Target: plasmid maintenance system killer from Bacillota: MEVRYKTKKLKKICENFQLAQKEFGQDIAKKLFQRLNELKAAKSLYDISRLPATGFHKLEGSRKGQYAVYLVHPFRLVFKPITISENQTQDEIDLSKIVIIQIEEVIDYHGKEKR
Starting binder, a nanobody numbered sequentially along its chain: QVQLQESGGGLVQPGGSLRLSCAASGFTFSDYLMRWYRQAPGEEREFVAFISLSGAITNYADSVKGRFTISRDNGKNTLYLQMNSLKPEDTAVYFCVAHRLFGDKSWGQGTQVTVSS

The predicted pose of the binder on its target:
Amino acid sequence: MEVRYKTKKLKKICENFQLAQKEFGQDIAKKLFQRLNELKAAKSLYDISRLPATGFHKLEGSRKGQYAVYLVHPFRLVFKPITISENQTQDEIDLSKIVIIQIEEVIDYHGKEKR
Amino acid sequence: QVQLQESGGGLVQPGGSLRLSCAASGFTFSDYLMRWYRQAPGEEREFVAFISLSGAITNYADSVKGRFTISRDNGKNTLYLQMNSLKPEDTAVYFCVAHRLFGDKSWGQGTQVTVSS
């Protein structure tokens, strides 16, 4: 797939392993680059959804319309589709039609405990 | 041994500002990912903010985005939280948290922030 980046800073980190390692340490940086390589090699987001080890899932709430894959717990890589046919999701999302994504951020998913 | 000491809490009116500090010792501060958590009475601990090793990457809980700023000074072994536009809902004990990726989290003692008229 074509992979884009939300910011120049994020692009620099995601395109330079030494910068990623400097920001997150070696193990997160290795996994980040593994996930980016998988995303770039996939024909569509459907292919990613078939890789259980990625932990691919939809996000909810304020991040509705975004997706994530696991890095090293509790970190996740968040991205969103960038498609001409975004309105083709009016009934349901066809992952096989998603061929361009934008990386939004690397997040620490230690959010509020639900109970 | 990891030691974390928060300071800068207090009583403030709605719309006010506070700056929390967390002094760190007993470990190589620049090797630790850092977080702020908070806990209101009768609530579970809630994530507030995260900062990467050099500080180049940050993220925030939705409830504090645009109002709070996490930063760190690795030369002074200190983590900061600048809190602006404070609301009564921000009243809580705020905790500094140091995390090694494959290690345990280390928690500070907390500092009380109270937002009321």

No laboratory measurement of binding enters this document; every structure and every effect described is computed.

Introducing Phe50Tyr + Lys105Leu into the binder is predicted to decrease its affinity for the target. In the starting design, Phe50 in CDR2 packs against the target's Phe75 and Asp108, while Lys105 in CDR3 makes only slight contact with the target's His110. The variant's own contacts can't be modelled with confidence. Tyrosine keeps the ring but adds a polar hydroxyl, which may suit the greasy side of this pocket less well, and the share due to Lys105Leu is unknown. The starting design remains the baseline.

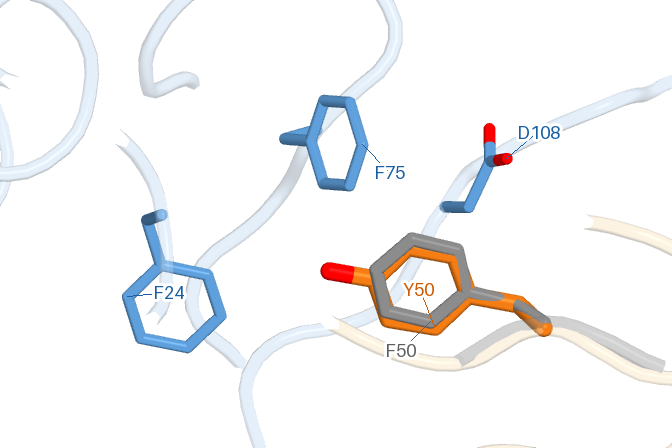
Close-up of Phe50Tyr, with the old side chain gray, the new one orange and the target's Phe24, Phe75 and Asp108 blue. Each close-up shows one of several predicted models, with close polar atoms joined by dashes; the text counts only contacts that most of the models share.

Put simply, Ser54Gly + Lys105Gly is expected to make this binder stick to the target less tightly. Ser54 sits in CDR2 and hydrogen-bonds to the target's Glu23; glycine has no side chain to do the same. Lys105 again starts with little more than a brush against His110, and glycine removes its charge and its length. No reliable placement of the new residues is available, so the loss can't be divided between the two mutations. The baseline is unchanged.

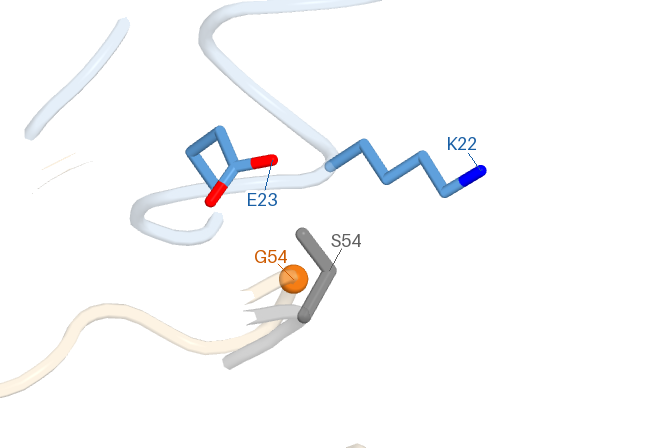
Close-up of Ser54Gly beside the target's Lys22 and Glu23.

With Ser54Asp + Ala56Trp, the overall complex seems more loosely bound in the prediction. Both residues lie in CDR2 and both face the target's Glu23 in the baseline: Ser54 through a hydrogen bond, Ala56 through a backbone hydrogen bond and light packing. The modelled interface is too uncertain to show what replaces these contacts. One likely problem is charge, since aspartate brings a second negative group up to Glu23. Whether the bulky tryptophan also does harm can't be told from this pair. The starting design stays in place.

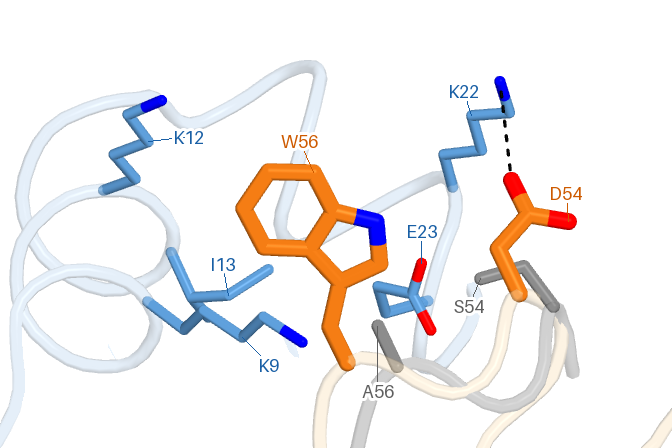
Close-up of Ser54Asp and Ala56Trp, with the target's Lys9, Lys12, Ile13, Lys22 and Glu23.

Comment attached to Gly55Tyr + Ile57Val: predicted to hurt binding, and by a large margin. Gly55, in CDR2, has only marginal contact with the target's Glu23, whereas Ile57 packs its side chain between the target's Ile13 and Phe24. Valine is a little shorter than isoleucine but just as greasy; tyrosine in place of glycine is a much bigger change. A crowded loop is therefore the more plausible cause, though the pair doesn't prove it and the new contacts can't be trusted. Neither mutation is kept.

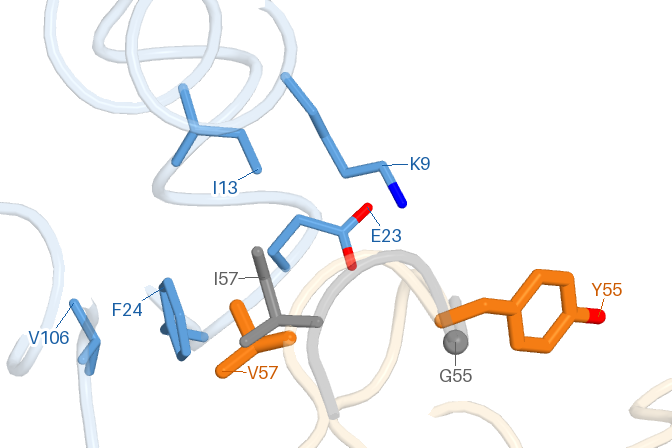
Close-up of Gly55Tyr and Ile57Val laid onto the earlier design's pose, near the target's Lys9, Ile13, Glu23, Phe24 and Val106.

The Leu33Asn + Ala56Asn variant's engagement with the target likely fades, with a large predicted loss. Leu33 in CDR1 packs on the target's Phe75, and Ala56 in CDR2 rests on Glu23 while its backbone hydrogen-bonds there. The variant yields no dependable set of contacts. Asparagine is polar, so at position 33 it probably makes a poor partner for an aromatic ring. The contribution of Ala56Asn remains open, and the baseline doesn't move.

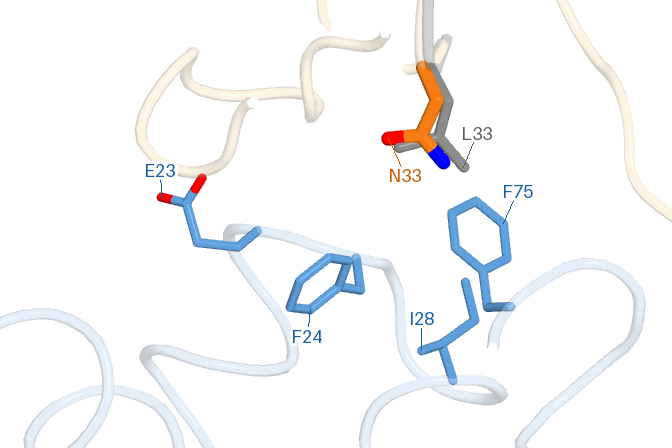
Close-up of Leu33Asn laid onto the earlier design's pose, near the target's Glu23, Phe24, Ile28 and Phe75.

When Phe50Asp + Leu53Lys is applied, contact with the target should weaken considerably, according to the prediction. Phe50 packs on the target's Phe75 and Asp108; Leu53, also in CDR2, packs on Glu23 and pairs with it backbone to backbone. The new arrangement can't be modelled securely. Aspartate at position 50 would give up the aromatic packing and place a negative charge near Asp108, a likely source of trouble. Lysine at 53 at least has the opposite charge to Glu23, but its own effect isn't isolated. The starting design is still the one to beat.

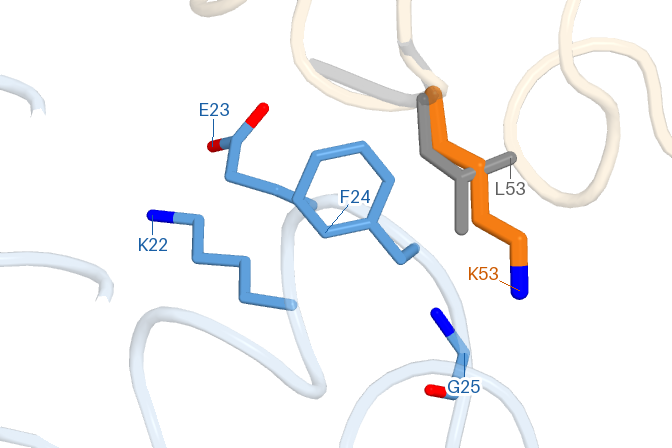
Close-up of Leu53Lys laid onto the earlier design's pose, with the target's Lys22, Glu23, Phe24 and Gly25.

Introducing Asp31Ser + Ser54Gly into the binder is predicted to increase its affinity for the target. Position 31, in CDR1, has no steady contact before or after. At 54 the side-chain hydrogen bond to the target's Glu23 gives way to one from the glycine's backbone, and Gly55 adds another backbone hydrogen bond to Glu23. Asn59 also gains hydrogen bonds, to Glu105 and to the backbone of Asp108, while Leu101 loses its packing on Asp27. Glycine's flexibility may help the loop settle against Glu23. Since Ser54Gly also appears in the weaker pair with Lys105Gly, its benefit may depend on its partner. Both mutations enter the baseline.

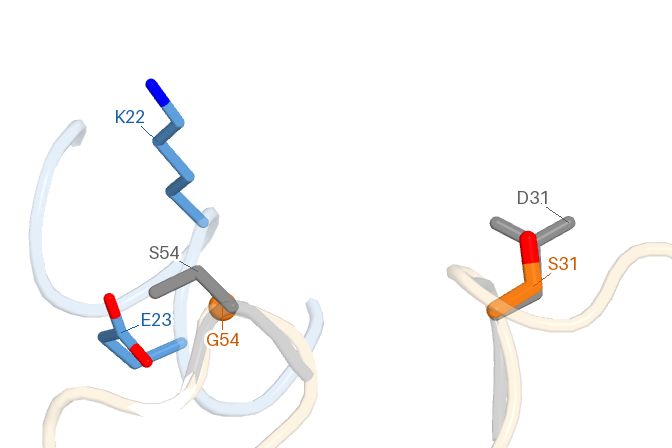
Close-up of Asp31Ser and Ser54Gly, with the target's Lys22 and Glu23.

Put simply, Leu53Met + Ala56Leu is expected to make this binder stick to the target more tightly. Met53 keeps leucine's backbone pairing with the target's Glu23 and its packing on Glu23 and Phe24, and reaches Gly25 as well. The larger change is at 56: alanine touches only Glu23, whereas leucine also packs on Lys9, Ile13 and Leu19 and retains the backbone hydrogen bond. Ser52 picks up packing on Phe24. Filling a greasy patch with a greasy side chain is the likely gain, although the two mutations aren't separated. Both carry forward.

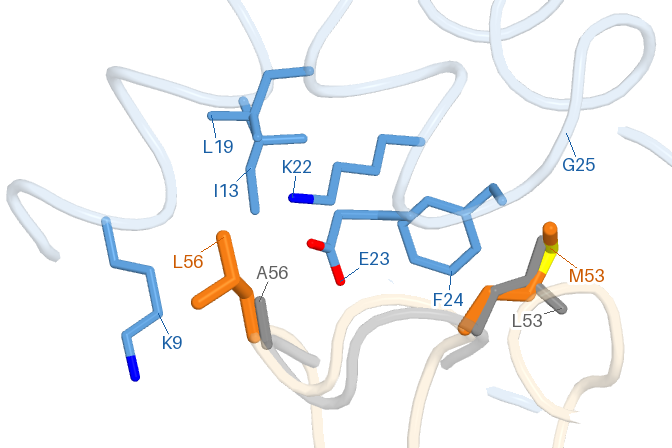
Close-up of Leu53Met and Ala56Leu, with the target's Lys9, Ile13, Leu19, Lys22, Glu23, Phe24 and Gly25.

With Leu101Val + Lys105Asp, the overall complex seems more loosely bound in the prediction. Leu101, in CDR3, packs on the target's Ile28 and Val72; the shorter valine loses both and only grazes Asp27. Phe102 next door also comes away from Val72. Position 105 has no steady contact in either form. There are gains elsewhere, with Leu33 on Phe24, Arg35 on His110 and a hydrogen bond from Tyr37 to His110, but they apparently don't make up for the lost CDR3 packing. The baseline stands.

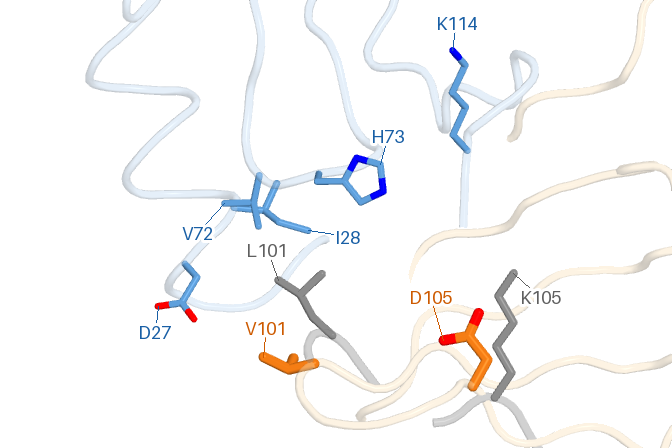
Close-up of Leu101Val and Lys105Asp, with the target's Asp27, Ile28, Val72, His73 and Lys114.

Comment attached to Phe50Leu + Leu101Val: predicted to hurt binding, and severely. Here Val101 keeps leucine's packing on the target's Ile28 and Val72, so the visible damage is at position 50. Phe50 packs on Phe24, Phe75 and Asp108, and leucine holds on to Phe75 alone. The likely reason is that leucine lacks the broad, flat ring that spans all three. That points to Phe50Leu without proving it, and neither mutation is adopted.

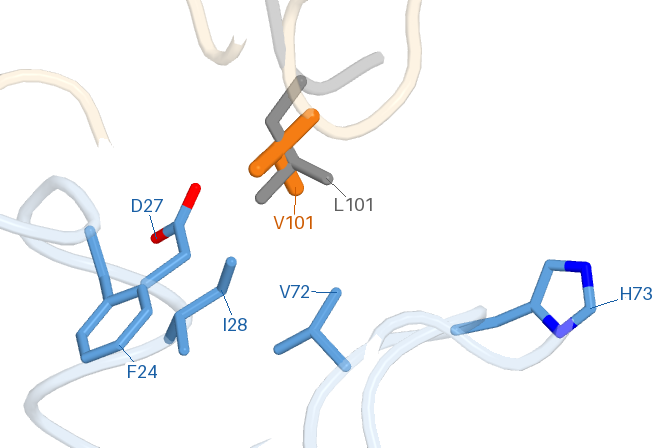
Close-up of Leu101Val, with the target's Phe24, Asp27, Ile28, Val72 and His73.

The His99Lys + Phe102Tyr variant's engagement with the target likely intensifies. Both residues are in CDR3. Position 99 has no steady contact as histidine or as lysine. Phe102 packs on the target's Asp27 and Val72; Tyr102 keeps the packing on Val72 and hydrogen-bonds to Asp27 instead of merely resting on it. Leu101 gains packing on Phe75. Tyrosine's hydroxyl is a natural match for an acidic neighbor, which may explain the gain, though Lys99 could contribute too. Both mutations join the baseline.

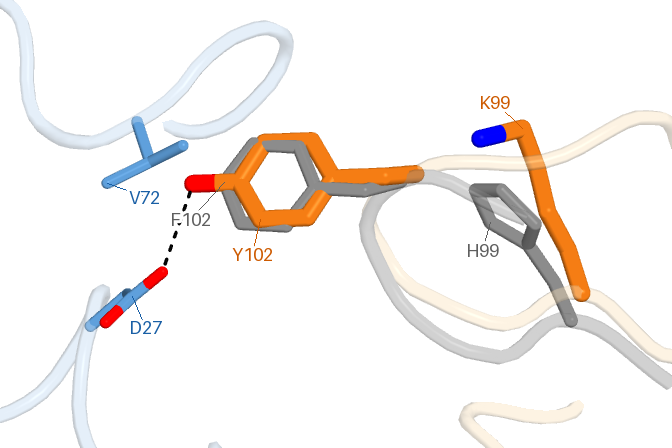
Close-up of His99Lys and Phe102Tyr, with the target's Asp27 and Val72.

When Leu101Thr is applied, contact with the target should persist at about the same strength, by prediction. That is surprising from the contacts alone: Leu101 packs on the target's Ile28, Val72 and Phe75, and the smaller, more polar threonine keeps only Ile28. Nothing gained elsewhere accounts for the balance, so the result goes unexplained. Leucine stays in the baseline.

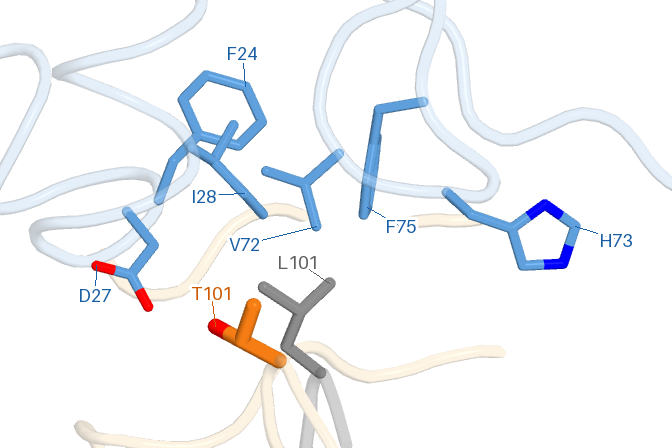
Close-up of Leu101Thr, with the target's Phe24, Asp27, Ile28, Val72, His73 and Phe75.

Introducing Leu56Met + Lys105Arg into the binder is predicted to leave its affinity for the target roughly unchanged. Met56 reproduces leucine's contacts in full: packing on the target's Lys9, Ile13, Leu19 and Glu23, plus the backbone hydrogen bond to Glu23. In CDR3, Lys105 now forms a salt bridge with Glu113, which arginine fails to hold despite its matching charge, and Tyr37 loses its packing on Glu113. This edge of the interface may simply count for little. Neither mutation is taken up.

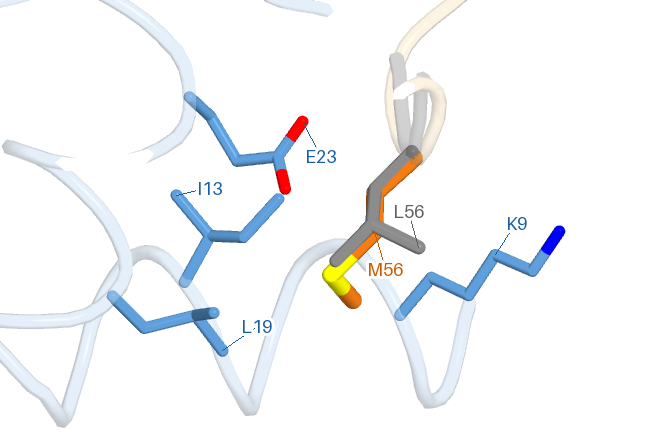
Close-up of Leu56Met, with the target's Lys9, Ile13, Leu19 and Glu23.

Put simply, Ser52Trp + Leu56Val is expected to make this binder stick to the target less tightly. Ser52, in CDR2, hydrogen-bonds to the target's Glu23. Tryptophan loses that bond but spreads over Glu23, Phe24, Ile28, Phe75 and Val106. Val56 lets go of Leu19, keeping its other contacts. Gly54 and Ile57 gain backbone hydrogen bonds to Glu23, yet Phe50 is parted from Phe24 and Asp108, and Arg45 loses a backbone pairing with Glu113. The bulky tryptophan probably displaces neighbors that were already well placed. The baseline is retained.

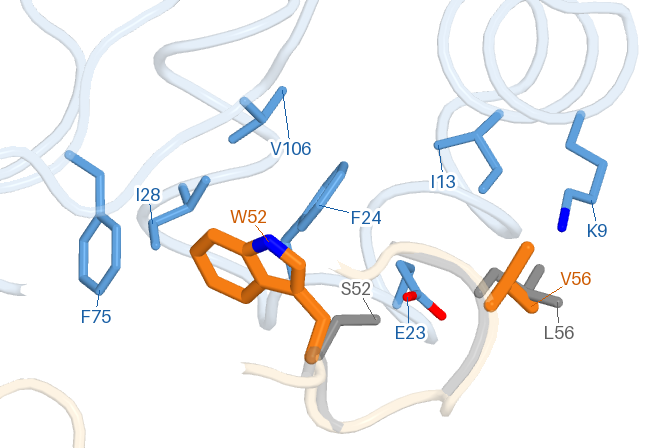
Close-up of Ser52Trp and Leu56Val, with the target's Lys9, Ile13, Glu23, Phe24, Ile28, Phe75 and Val106.

With Met53Leu + Gly54Ser, the overall complex seems more loosely bound in the prediction. Both mutations restore residues from the starting design. Leu53 gives up Gly25 but keeps its other contacts. Ser54 retains the backbone hydrogen bond to the target's Glu23 and adds one from its side chain. Meanwhile Leu56 loses its packing on Lys9 and Ile13. An extra polar contact seems not to repay that lost greasy packing, whichever mutation causes it. Met53 and Gly54 stay.

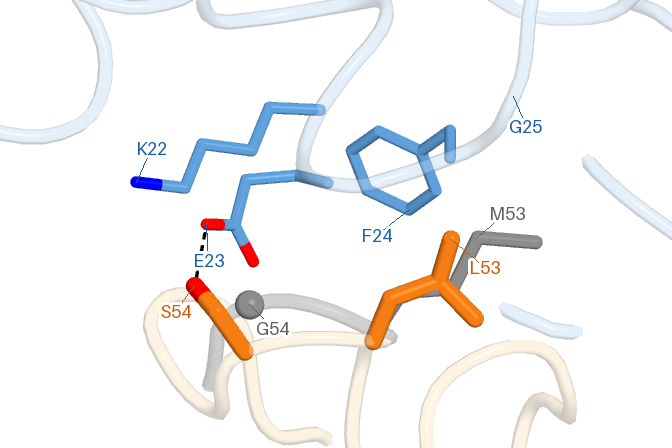
Close-up of Met53Leu and Gly54Ser, with the target's Lys22, Glu23, Phe24 and Gly25.

Comment attached to Gly54Asp: predicted to hurt binding, with a large loss from this one mutation. Gly54 offers the target's Glu23 a backbone hydrogen bond and no side chain. The variant's contacts can't be placed reliably, but aspartate puts a negative charge beside another negative charge, and repulsion is the likely cause. Glycine is kept.

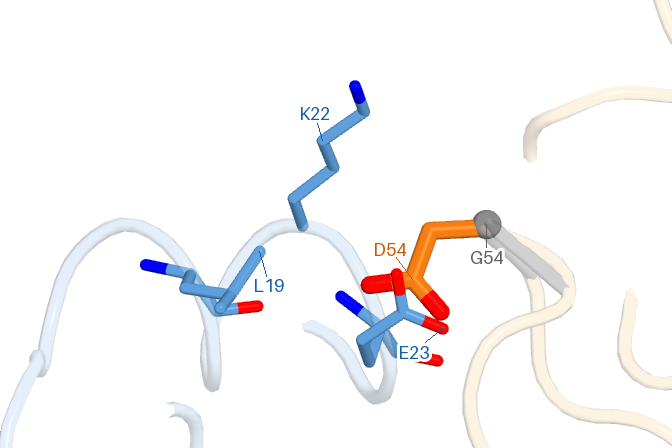
Close-up of Gly54Asp laid onto the earlier design's pose, with the target's Leu19, Lys22 and Glu23.

The Asn59Leu variant's engagement with the target likely fades, again with a large predicted loss from a single mutation. Asn59, at the end of CDR2, hydrogen-bonds to the target's Glu105 and to the backbone of Val106 and Asp108, and packs on Ile107. Leucine packs on Glu105, Ile107 and Asp108 but has no polar group with which to replace the hydrogen bonds, the probable reason for the drop. Contacts from Arg45, Phe50 and Asp62 are lost as well. Asparagine remains.

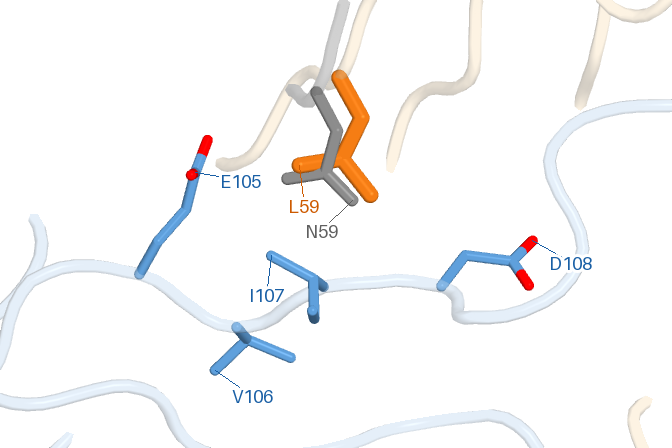
Close-up of Asn59Leu, with the target's Glu105, Val106, Ile107 and Asp108.

When Leu33Phe is applied, contact with the target should strengthen, by prediction. Leu33 packs only on the target's Phe75, while Phe33 covers Phe24, Ile28 and Phe75. Phe50 gives up its packing on Phe24 in the process. A larger aromatic surface against a greasy patch is the likely benefit, and here no second mutation clouds the reading. Phe33 enters the baseline.

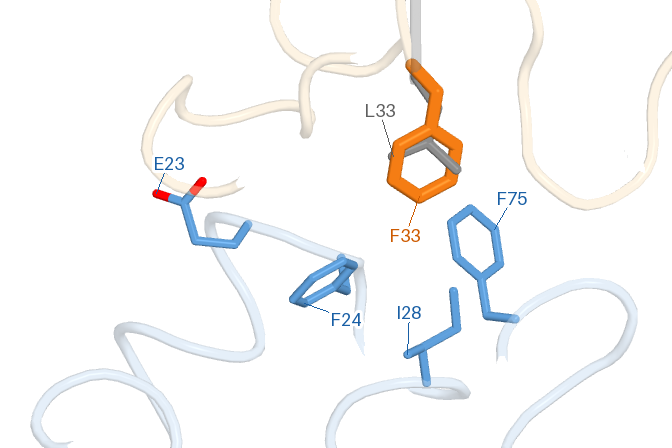
Close-up of Leu33Phe, with the target's Glu23, Phe24, Ile28 and Phe75.

Introducing Ser31Asn + Ile57Val into the binder is predicted to leave its affinity for the target about the same. Position 31 still has no steady contact. Val57 keeps its packing on the target's Phe24 and loses Ile13, a small cut in greasy surface that seems affordable. This also makes Gly55Tyr the stronger suspect in the earlier pair that contained Ile57Val. The baseline is left as it was.

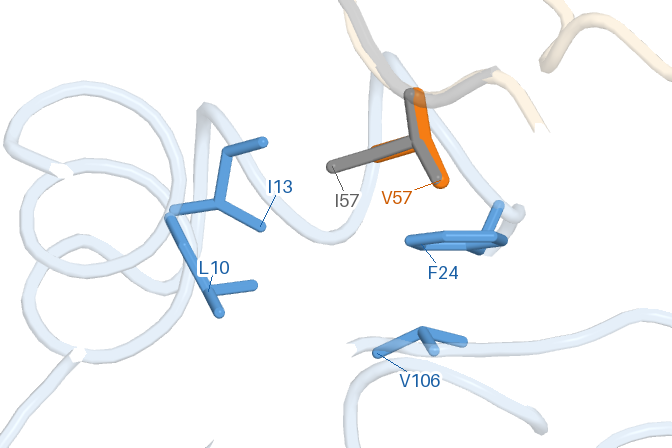
Close-up of Ile57Val, with the target's Leu10, Ile13, Phe24 and Val106.

The best design overall is therefore the baseline set by Leu33Phe, which also carries Asp31Ser, Leu53Met, Ser54Gly, Ala56Leu, His99Lys and Phe102Tyr. It is predicted to bind far better than the starting design.
Best design: QVQLQESGGGLVQPGGSLRLSCAASGFTFSSYFMRWYRQAPGEEREFVAFISMGGLITNYADSVKGRFTISRDNGKNTLYLQMNSLKPEDTAVYFCVAKRLYGDKSWGQGTQVTVSS

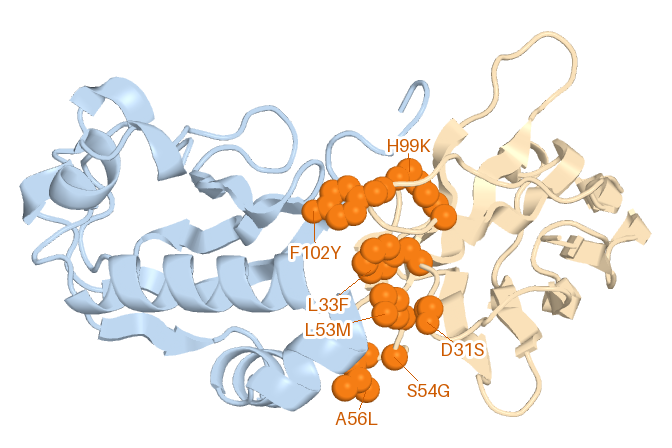
The whole complex, with the target pale blue, the binder pale orange and the side chains that differ from the starting design shown as orange spheres.

What the predictions favor for this target is a greasy center with well-placed polar contacts around it. The target's Phe24, Ile28 and Phe75 want an aromatic at position 33, where phenylalanine improves on leucine by itself. Phenylalanine also looks best at 50: tyrosine, leucine and aspartate all come out weaker there, though always alongside another mutation. Position 56 wants a medium-sized greasy side chain to cover Lys9, Ile13 and Leu19; leucine and methionine appear interchangeable. Isoleucine or valine seems to serve at 57, and methionine suits 53, again judged only from pairs.

Around Glu23, the binder does best with backbone hydrogen bonds from a slim loop. Glycine is the favored residue at 54, and aspartate there is clearly to be avoided. Bulk at 52 or 55 is risky, although neither position was tested alone. Asn59 should be kept for its hydrogen bonds to the strand around Val106, since a greasy replacement costs a great deal. Arg35, never varied, forms a salt bridge with Asp108 and is sensibly left in place.

In CDR3, tyrosine at 102 pairs well with Asp27 and Val72. Position 101 is more forgiving than its contacts suggest, as threonine matches leucine. Lysine at 105 can reach Glu113, but no replacement there has been isolated, so its value remains uncertain.